Biochemist: What is the target, and where does the binder sit?

Structural biologist: It is an ArsR family transcriptional regulator from Sulfolobaceae, possibly just one domain. A helical minibinder of 76 residues lies across its helices and strands, on a site that mixes hydrophobic and charged side chains. Every structure and change in binding here is a prediction, with no measurement behind it.

Biochemist: The target sequence is MNNKLREKIIEILKNRDMTSEEIMKEILKTSTEFSPMEFRETLADLVREGIIEKYPVYENKKFYFKLKKNFVPQF

The starting binder is SEALKEELAESAKVFEKNATKKDRKFVREMAKLVRKKGISSAKAFLELYQKLLKKYGLPADSGWSLEYVFYLLAQQ

Folding the sequences together gives this model.
Amino acid sequence: MNNKLREKIIEILKNRDMTSEEIMKEILKTSTEFSPMEFRETLADLVREGIIEKYPVYENKKFYFKLKKNFVPQF
Amino acid sequence: SEALKEELAESAKVFEKNATKKDRKFVREMAKLVRKKGISSAKAFLELYQKLLKKYGLPADSGWSLEYVFYLLAQQ
Repeated sequence: MNNKLREKIIEILKNRDMTSEEIMKEILKTSTEFSPMEFRETLADLVREGIIEKYPVYENKKFYFKLKKNFVPQF
Repeated sequence: SEALKEELAESAKVFEKNATKKDRKFVREMAKLVRKKGISSAKAFLELYQKLLKKYGLPADSGWSLEYVFYLLAQQ
């Protein structure tokens, strides 16, 4: 897992929900080089860990990713 | 990885239900070219993606197709 890529994905999704294409484009603006499969593996890890969610929007035929709400894990 | 394959499989079902013949040709050629050319950078990957969308006359925001391209690439 690429921790730098993980951090960038989380930071980008703080702004709004995005498709995988939109997330990749945002990361590329920062001159970060990464492979497409490394990126997609990182997304899958974040979904499995419960940090982000993937959901379909059937009306425009897209899958979006969203950051789960900021949550205090204790109490 | 298994987590990637499992996550993509659900999206693949949606694509397979709704994909046109043109959509299917596009995703197969995209995956083939990514492998053949050894595309390893996200920039080159997105450039190829946009170029092939134009070749096939598909909308620039074909998000379900991109997820299926990832699905095909993960099958190795």

What does the binder substitution Tyr49→Trp do?

Structural biologist: Tyr49, in helix 3, rests against target Glu21. Predicted affinity holds level with tryptophan. The indole hydrogen-bonds to Glu21, perhaps an even trade, and the start remains our working design.

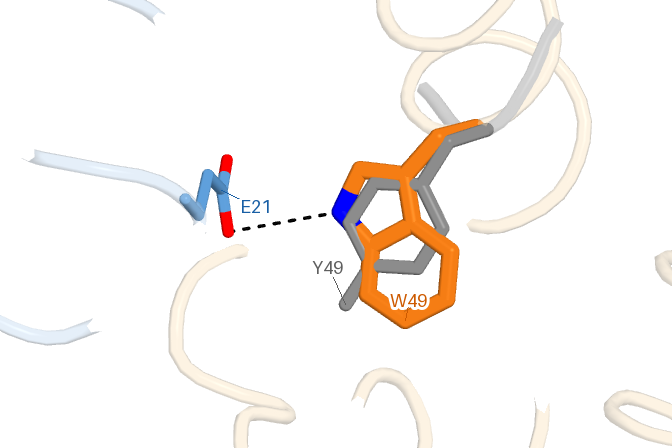
Tyr49→Trp beside target Glu21, with the old side chain gray, the new one orange and target residues blue. The close-ups each come from a single predicted structure, whose polar contacts are dashed; a bond that most other predictions lack is treated as absent in the text.

Biochemist: And Leu73→Ile, in helix 4?

Structural biologist: Leu73 touches target Met37. The variant ranks alongside the working design. Isoleucine offers similar hydrophobic bulk to the same methionine, so leucine stays.

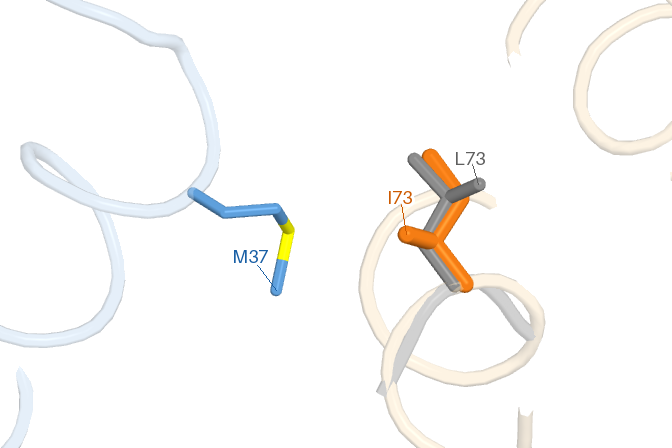
Leu73→Ile beside target Met37.

Biochemist: What about Glu7→Asp, Leu8→Asp and Ala60→Val together?

Structural biologist: In helix 1, Glu7 forms salt bridges with target Arg40 and Lys54, which Leu8 only grazes. Loop residue Ala60 skims target Glu21. Predicted binding hardly moves, and none is kept. Asp7 retains both bridges, Asp8 pairs with Arg40 and Val60 remains peripheral. Binder Glu67 loses its bridge to Lys54, possibly offsetting the gain.

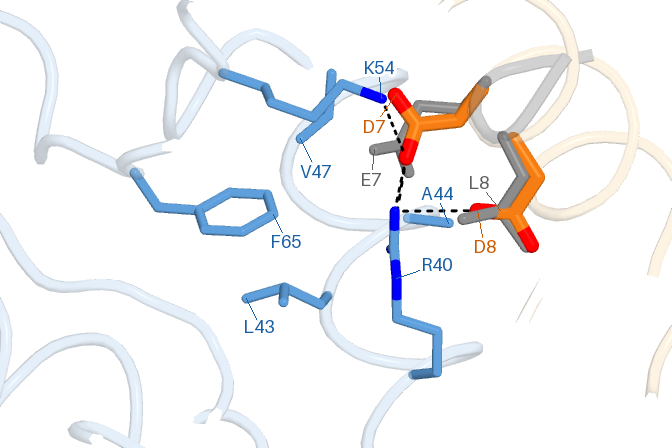
Glu7→Asp and Leu8→Asp near target Arg40, Ala44 and Lys54.

Biochemist: The next step combines Glu7→Ile, Ser11→Met and Phe70→Trp.

Structural biologist: Alongside Glu7's bridges, Ser11 hydrogen-bonds to target Lys54 and touches Phe63, while Phe70 lies against target Met24, Pro36, Met37 and Arg40. The combination scores level and is set aside. Ile7 meets target Ala44, Val47 and Lys54, Met11 meets Lys54 and Phe63, and Trp70 shifts toward target Phe39. New hydrophobic contact may balance lost polar bonds, but the individual effects are unresolved.

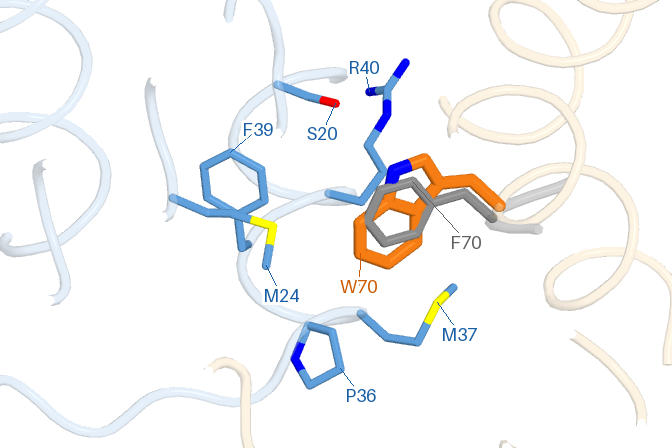
Phe70→Trp among target Met24, Pro36, Met37, Phe39 and Arg40.

Biochemist: How does Phe70→Tyr fare alone?

Structural biologist: Phe70 reaches from helix 4 into that largely hydrophobic patch. The ranking is essentially unchanged. Tyrosine keeps target Pro36, Met37 and Arg40 but leaves Met24, which binder Ala42 picks up. The hydroxyl seems to add little, so phenylalanine stays.

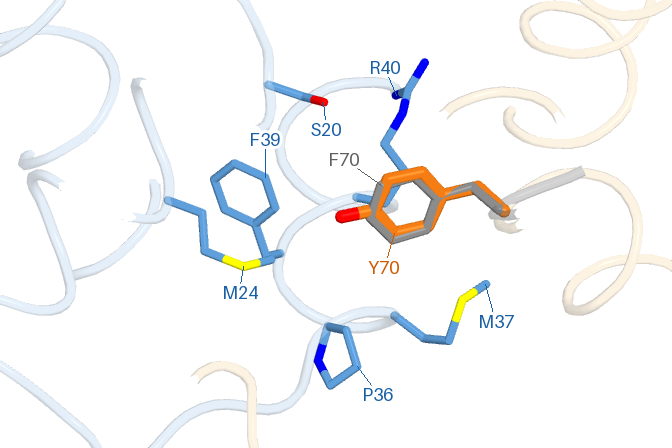
Phe70→Tyr among target Met24, Pro36, Met37 and Arg40.

Biochemist: And Ala60→Leu?

Structural biologist: Ala60 is just within reach of target Glu21. Leucine is predicted to bind no better or worse. It makes scarcely any contact either, so alanine remains.

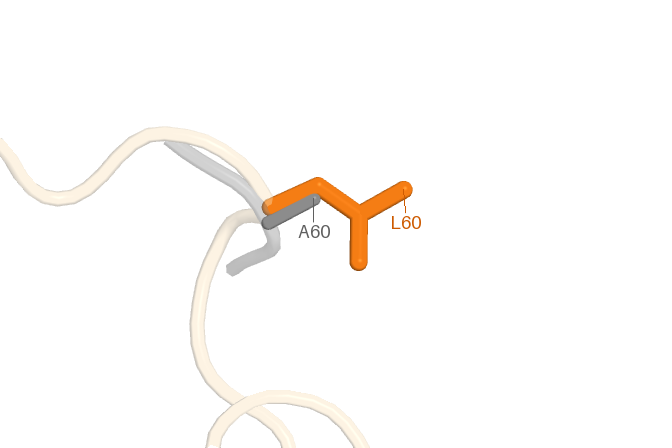
Ala60→Leu, with no target residue near enough to draw.

Biochemist: What happens with Asp23→Glu?

Structural biologist: Asp23, in helix 2, has no consistent partner on the target. Predicted affinity increases, and Glu23 enters the working design. It forms a salt bridge with target Lys61, probably because the extra methylene brings the same charge within reach. Binder Glu7 also gains contact with target Ala44 and Val47.

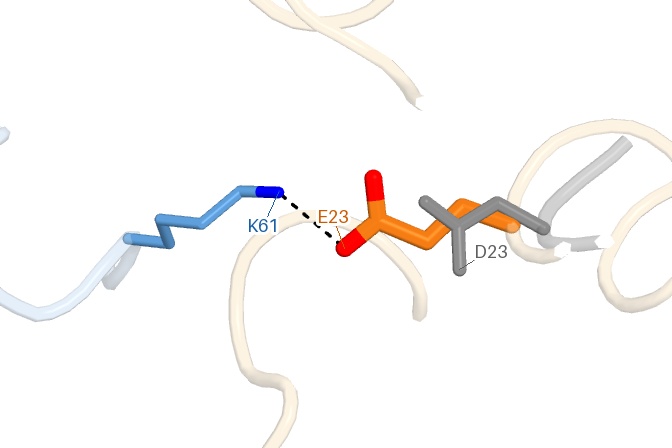
Asp23→Glu beside target Lys61.

Biochemist: What about Leu4→Trp?

Structural biologist: Leu4, in helix 1, sits against target Arg40, Glu41 and Ala44. Tryptophan ranks better and is carried forward. Its broad ring spans target Met37 and Glu41, and covering the methionine plausibly helps. That apparently outweighs losing binder Ser1's side-chain hydrogen bond to Glu41 and binder Glu67's bridge to target Lys54.

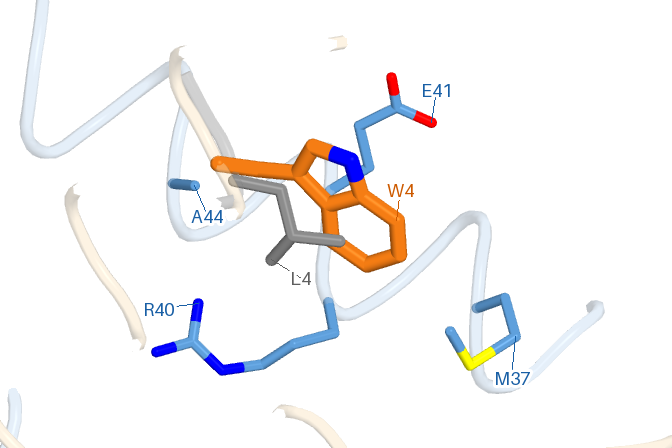
Leu4→Trp among target Met37, Arg40, Glu41 and Ala44.

Biochemist: And Ser41→Asn?

Structural biologist: This loop serine brushes target Glu33, Phe34 and Pro36. Asparagine scores on a par with it and is not adopted. Its contacts are equally faint, suggesting that the amide finds no useful partner.

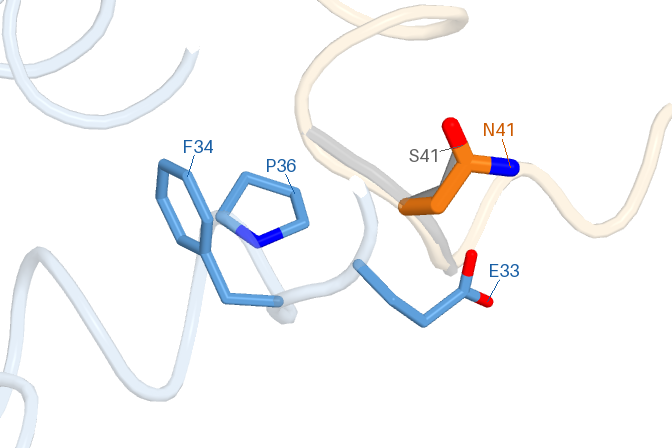
Ser41→Asn near target Glu33, Phe34 and Pro36.

Biochemist: What does Ala3→Val do?

Structural biologist: Ala3, early in helix 1, only just reaches target Arg48. Predicted affinity stays much the same. Valine leans on the arginine more fully, but this edge contact seems worth little, and alanine stays.

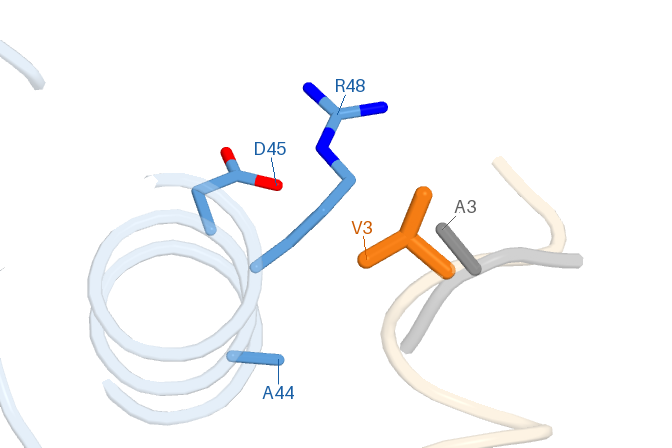
Ala3→Val near target Ala44, Asp45 and Arg48.

Biochemist: And Ala42→Tyr, in helix 3?

Structural biologist: Ala42 nestles against target Leu28 and Phe34, with a backbone-to-backbone hydrogen bond to Phe34. Tyrosine scores below the working design and is dropped. Its ring additionally reaches target Met24, Ile27 and Phe39, but the backbone bond disappears, and binder Asp61 comes near the like charges of target Glu21 and Glu22. The bulk probably disturbs a close fit that extra contacts cannot replace.

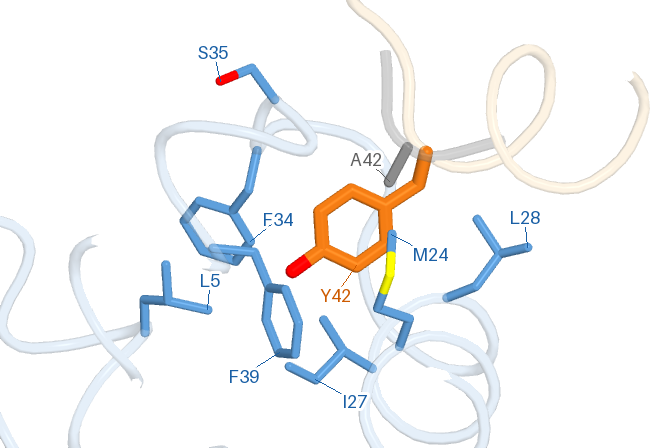
Ala42→Tyr among target Met24, Ile27, Leu28, Phe34 and Phe39.

Biochemist: How about Glu7→Asp by itself?

Structural biologist: Glu7 bridges target Arg40 and Lys54 while touching Ala44 and Val47. The two designs rank about equally. Aspartate gives up Val47 but preserves both bridges, which may be why shortening is tolerated. Glutamate remains.

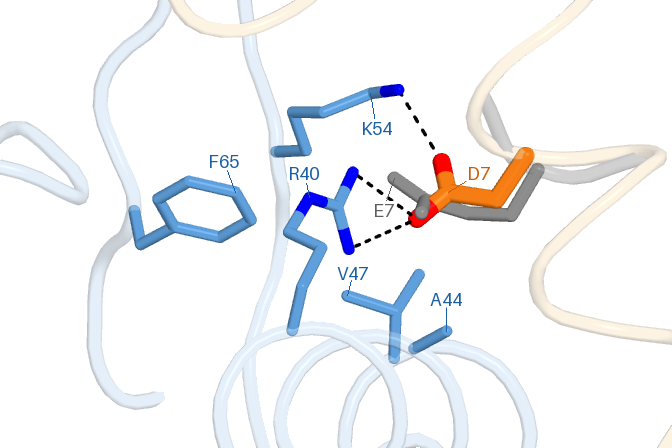
Glu7→Asp among target Arg40, Ala44, Val47 and Lys54.

Biochemist: And Ser40→Asn?

Structural biologist: Loop residue Ser40 lies at the fringe of target Phe34, Ser35 and Pro36. Predicted binding is unaltered. Asparagine engages them no more closely and is left behind.

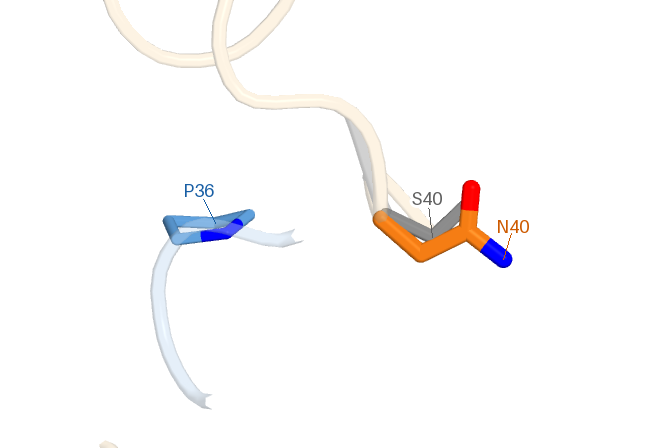
Ser40→Asn near target Pro36.

Biochemist: What comes of Lys43→Ile?

Structural biologist: Lys43, in helix 3, now makes only glancing contact with target Leu28. The substitution leaves the ranking where it is. Isoleucine settles against target Leu28 and Glu33, and the contacts don't explain why that brings no gain. Lysine stays.

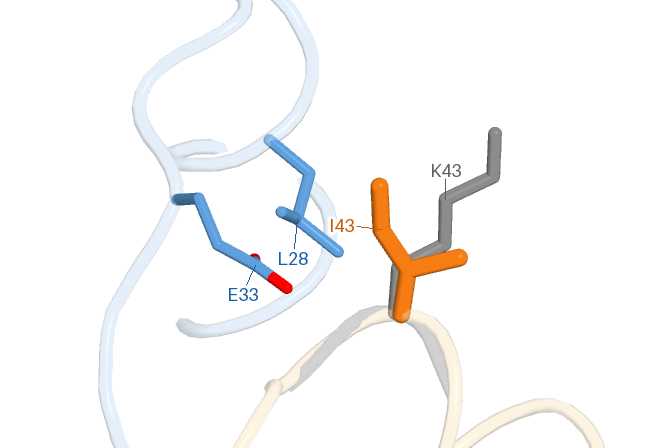
Lys43→Ile beside target Leu28 and Glu33.

Biochemist: And Tyr49→His?

Structural biologist: Tyr49 still rests on target Glu21. Histidine is predicted to bind about as well and is not kept. Like tryptophan, it hydrogen-bonds to Glu21, suggesting that such a bond offers no advantage over tyrosine's contact.

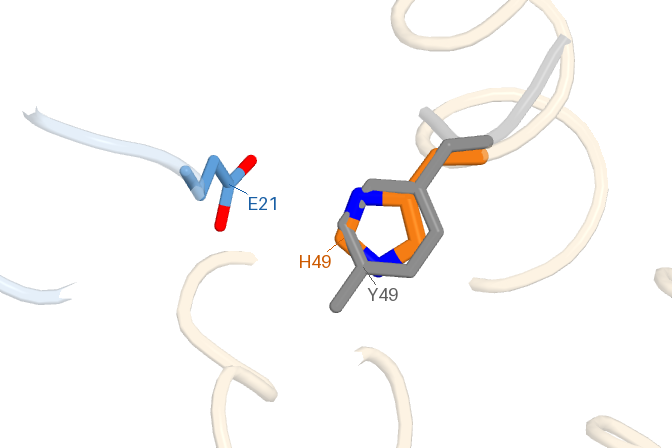
Tyr49→His beside target Glu21.

Biochemist: What about Gln50→Gly, next door?

Structural biologist: Gln50 donates a hydrogen bond to target Glu21. Predicted affinity shows no real change. Glycine loses that bond, and binder Asp61 approaches target Glu21 and Glu22. The bond seems dispensable, perhaps because water can replace it, but the working design keeps glutamine.

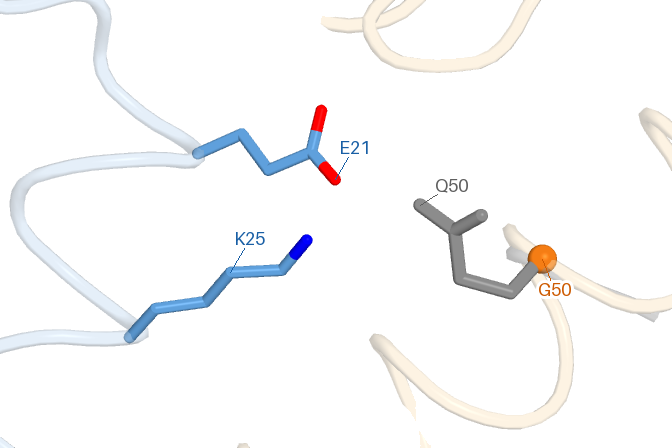
Gln50→Gly near target Glu21 and Lys25.

Biochemist: And the step combining Ser40→Thr, Ala60→Pro and Trp64→Phe?

Structural biologist: Ser40 and Ala60 are peripheral, whereas Trp64, in helix 4, lies against target Tyr58, Lys61, Lys62 and Phe63 and hydrogen-bonds to the backbone there. The combination scores above the working design, and all three are kept.

Thr40 and Pro60 still make little contact. Phe64 loses the hydrogen bond to target Lys62, retains the backbone bond to Lys61 and adds contact with Pro56. Binder Asn18 and Asp61 gain hydrogen bonds to target Lys61 and Thr19, respectively, although binder Glu67 loses one to target Ser20. The smaller ring may seat better, or proline may stiffen the loop, but no substitution can be credited alone.

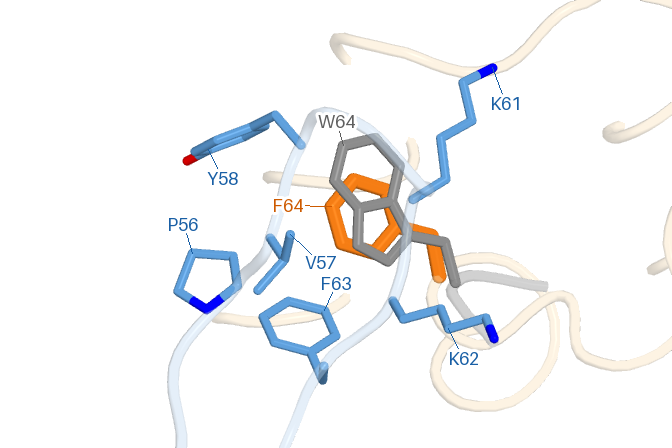
Trp64→Phe among target Pro56, Tyr58, Lys61, Lys62 and Phe63.

Biochemist: Which design ranks best overall?

Structural biologist: The one carrying Leu4→Trp, Asp23→Glu, Ser40→Thr, Ala60→Pro and Trp64→Phe. It is predicted to bind far better than the start, and its interface is modelled with confidence.

Its sequence is SEAWKEELAESAKVFEKNATKKERKFVREMAKLVRKKGITSAKAFLELYQKLLKKYGLPPDSGFSLEYVFYLLAQQ

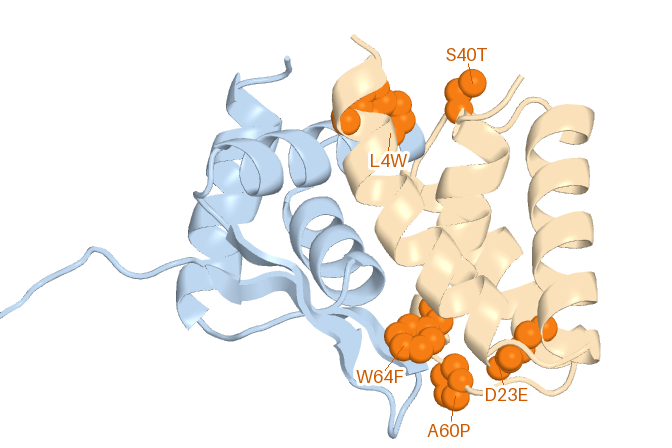
The whole final complex, with the target pale blue, the binder pale orange and side chains that differ from the start as orange spheres.

Biochemist: So what does this target want from a binder?

Structural biologist: The predictions favor aromatic rings on its hydrophobic patches: tryptophan at binder position 4 over target Met37, a ring at 70 near target Pro36 and Arg40, and a ring at 64 beside target Tyr58 and Phe63. Phenylalanine at 64 has support only together with Thr40 and Pro60.

They also favor acids that reach the target's basic residues, especially glutamate at 23 for Lys61. Either acid at 7 pairs with target Arg40 and Lys54, though isoleucine is tolerated there in combination with other substitutions.

At 42, they favor a small residue that preserves the backbone bond to target Phe34, so a bulky ring is the thing to avoid. Little predicted gain comes from extra edge contact at 3 or 43, or from more hydrogen bonds to target Glu21.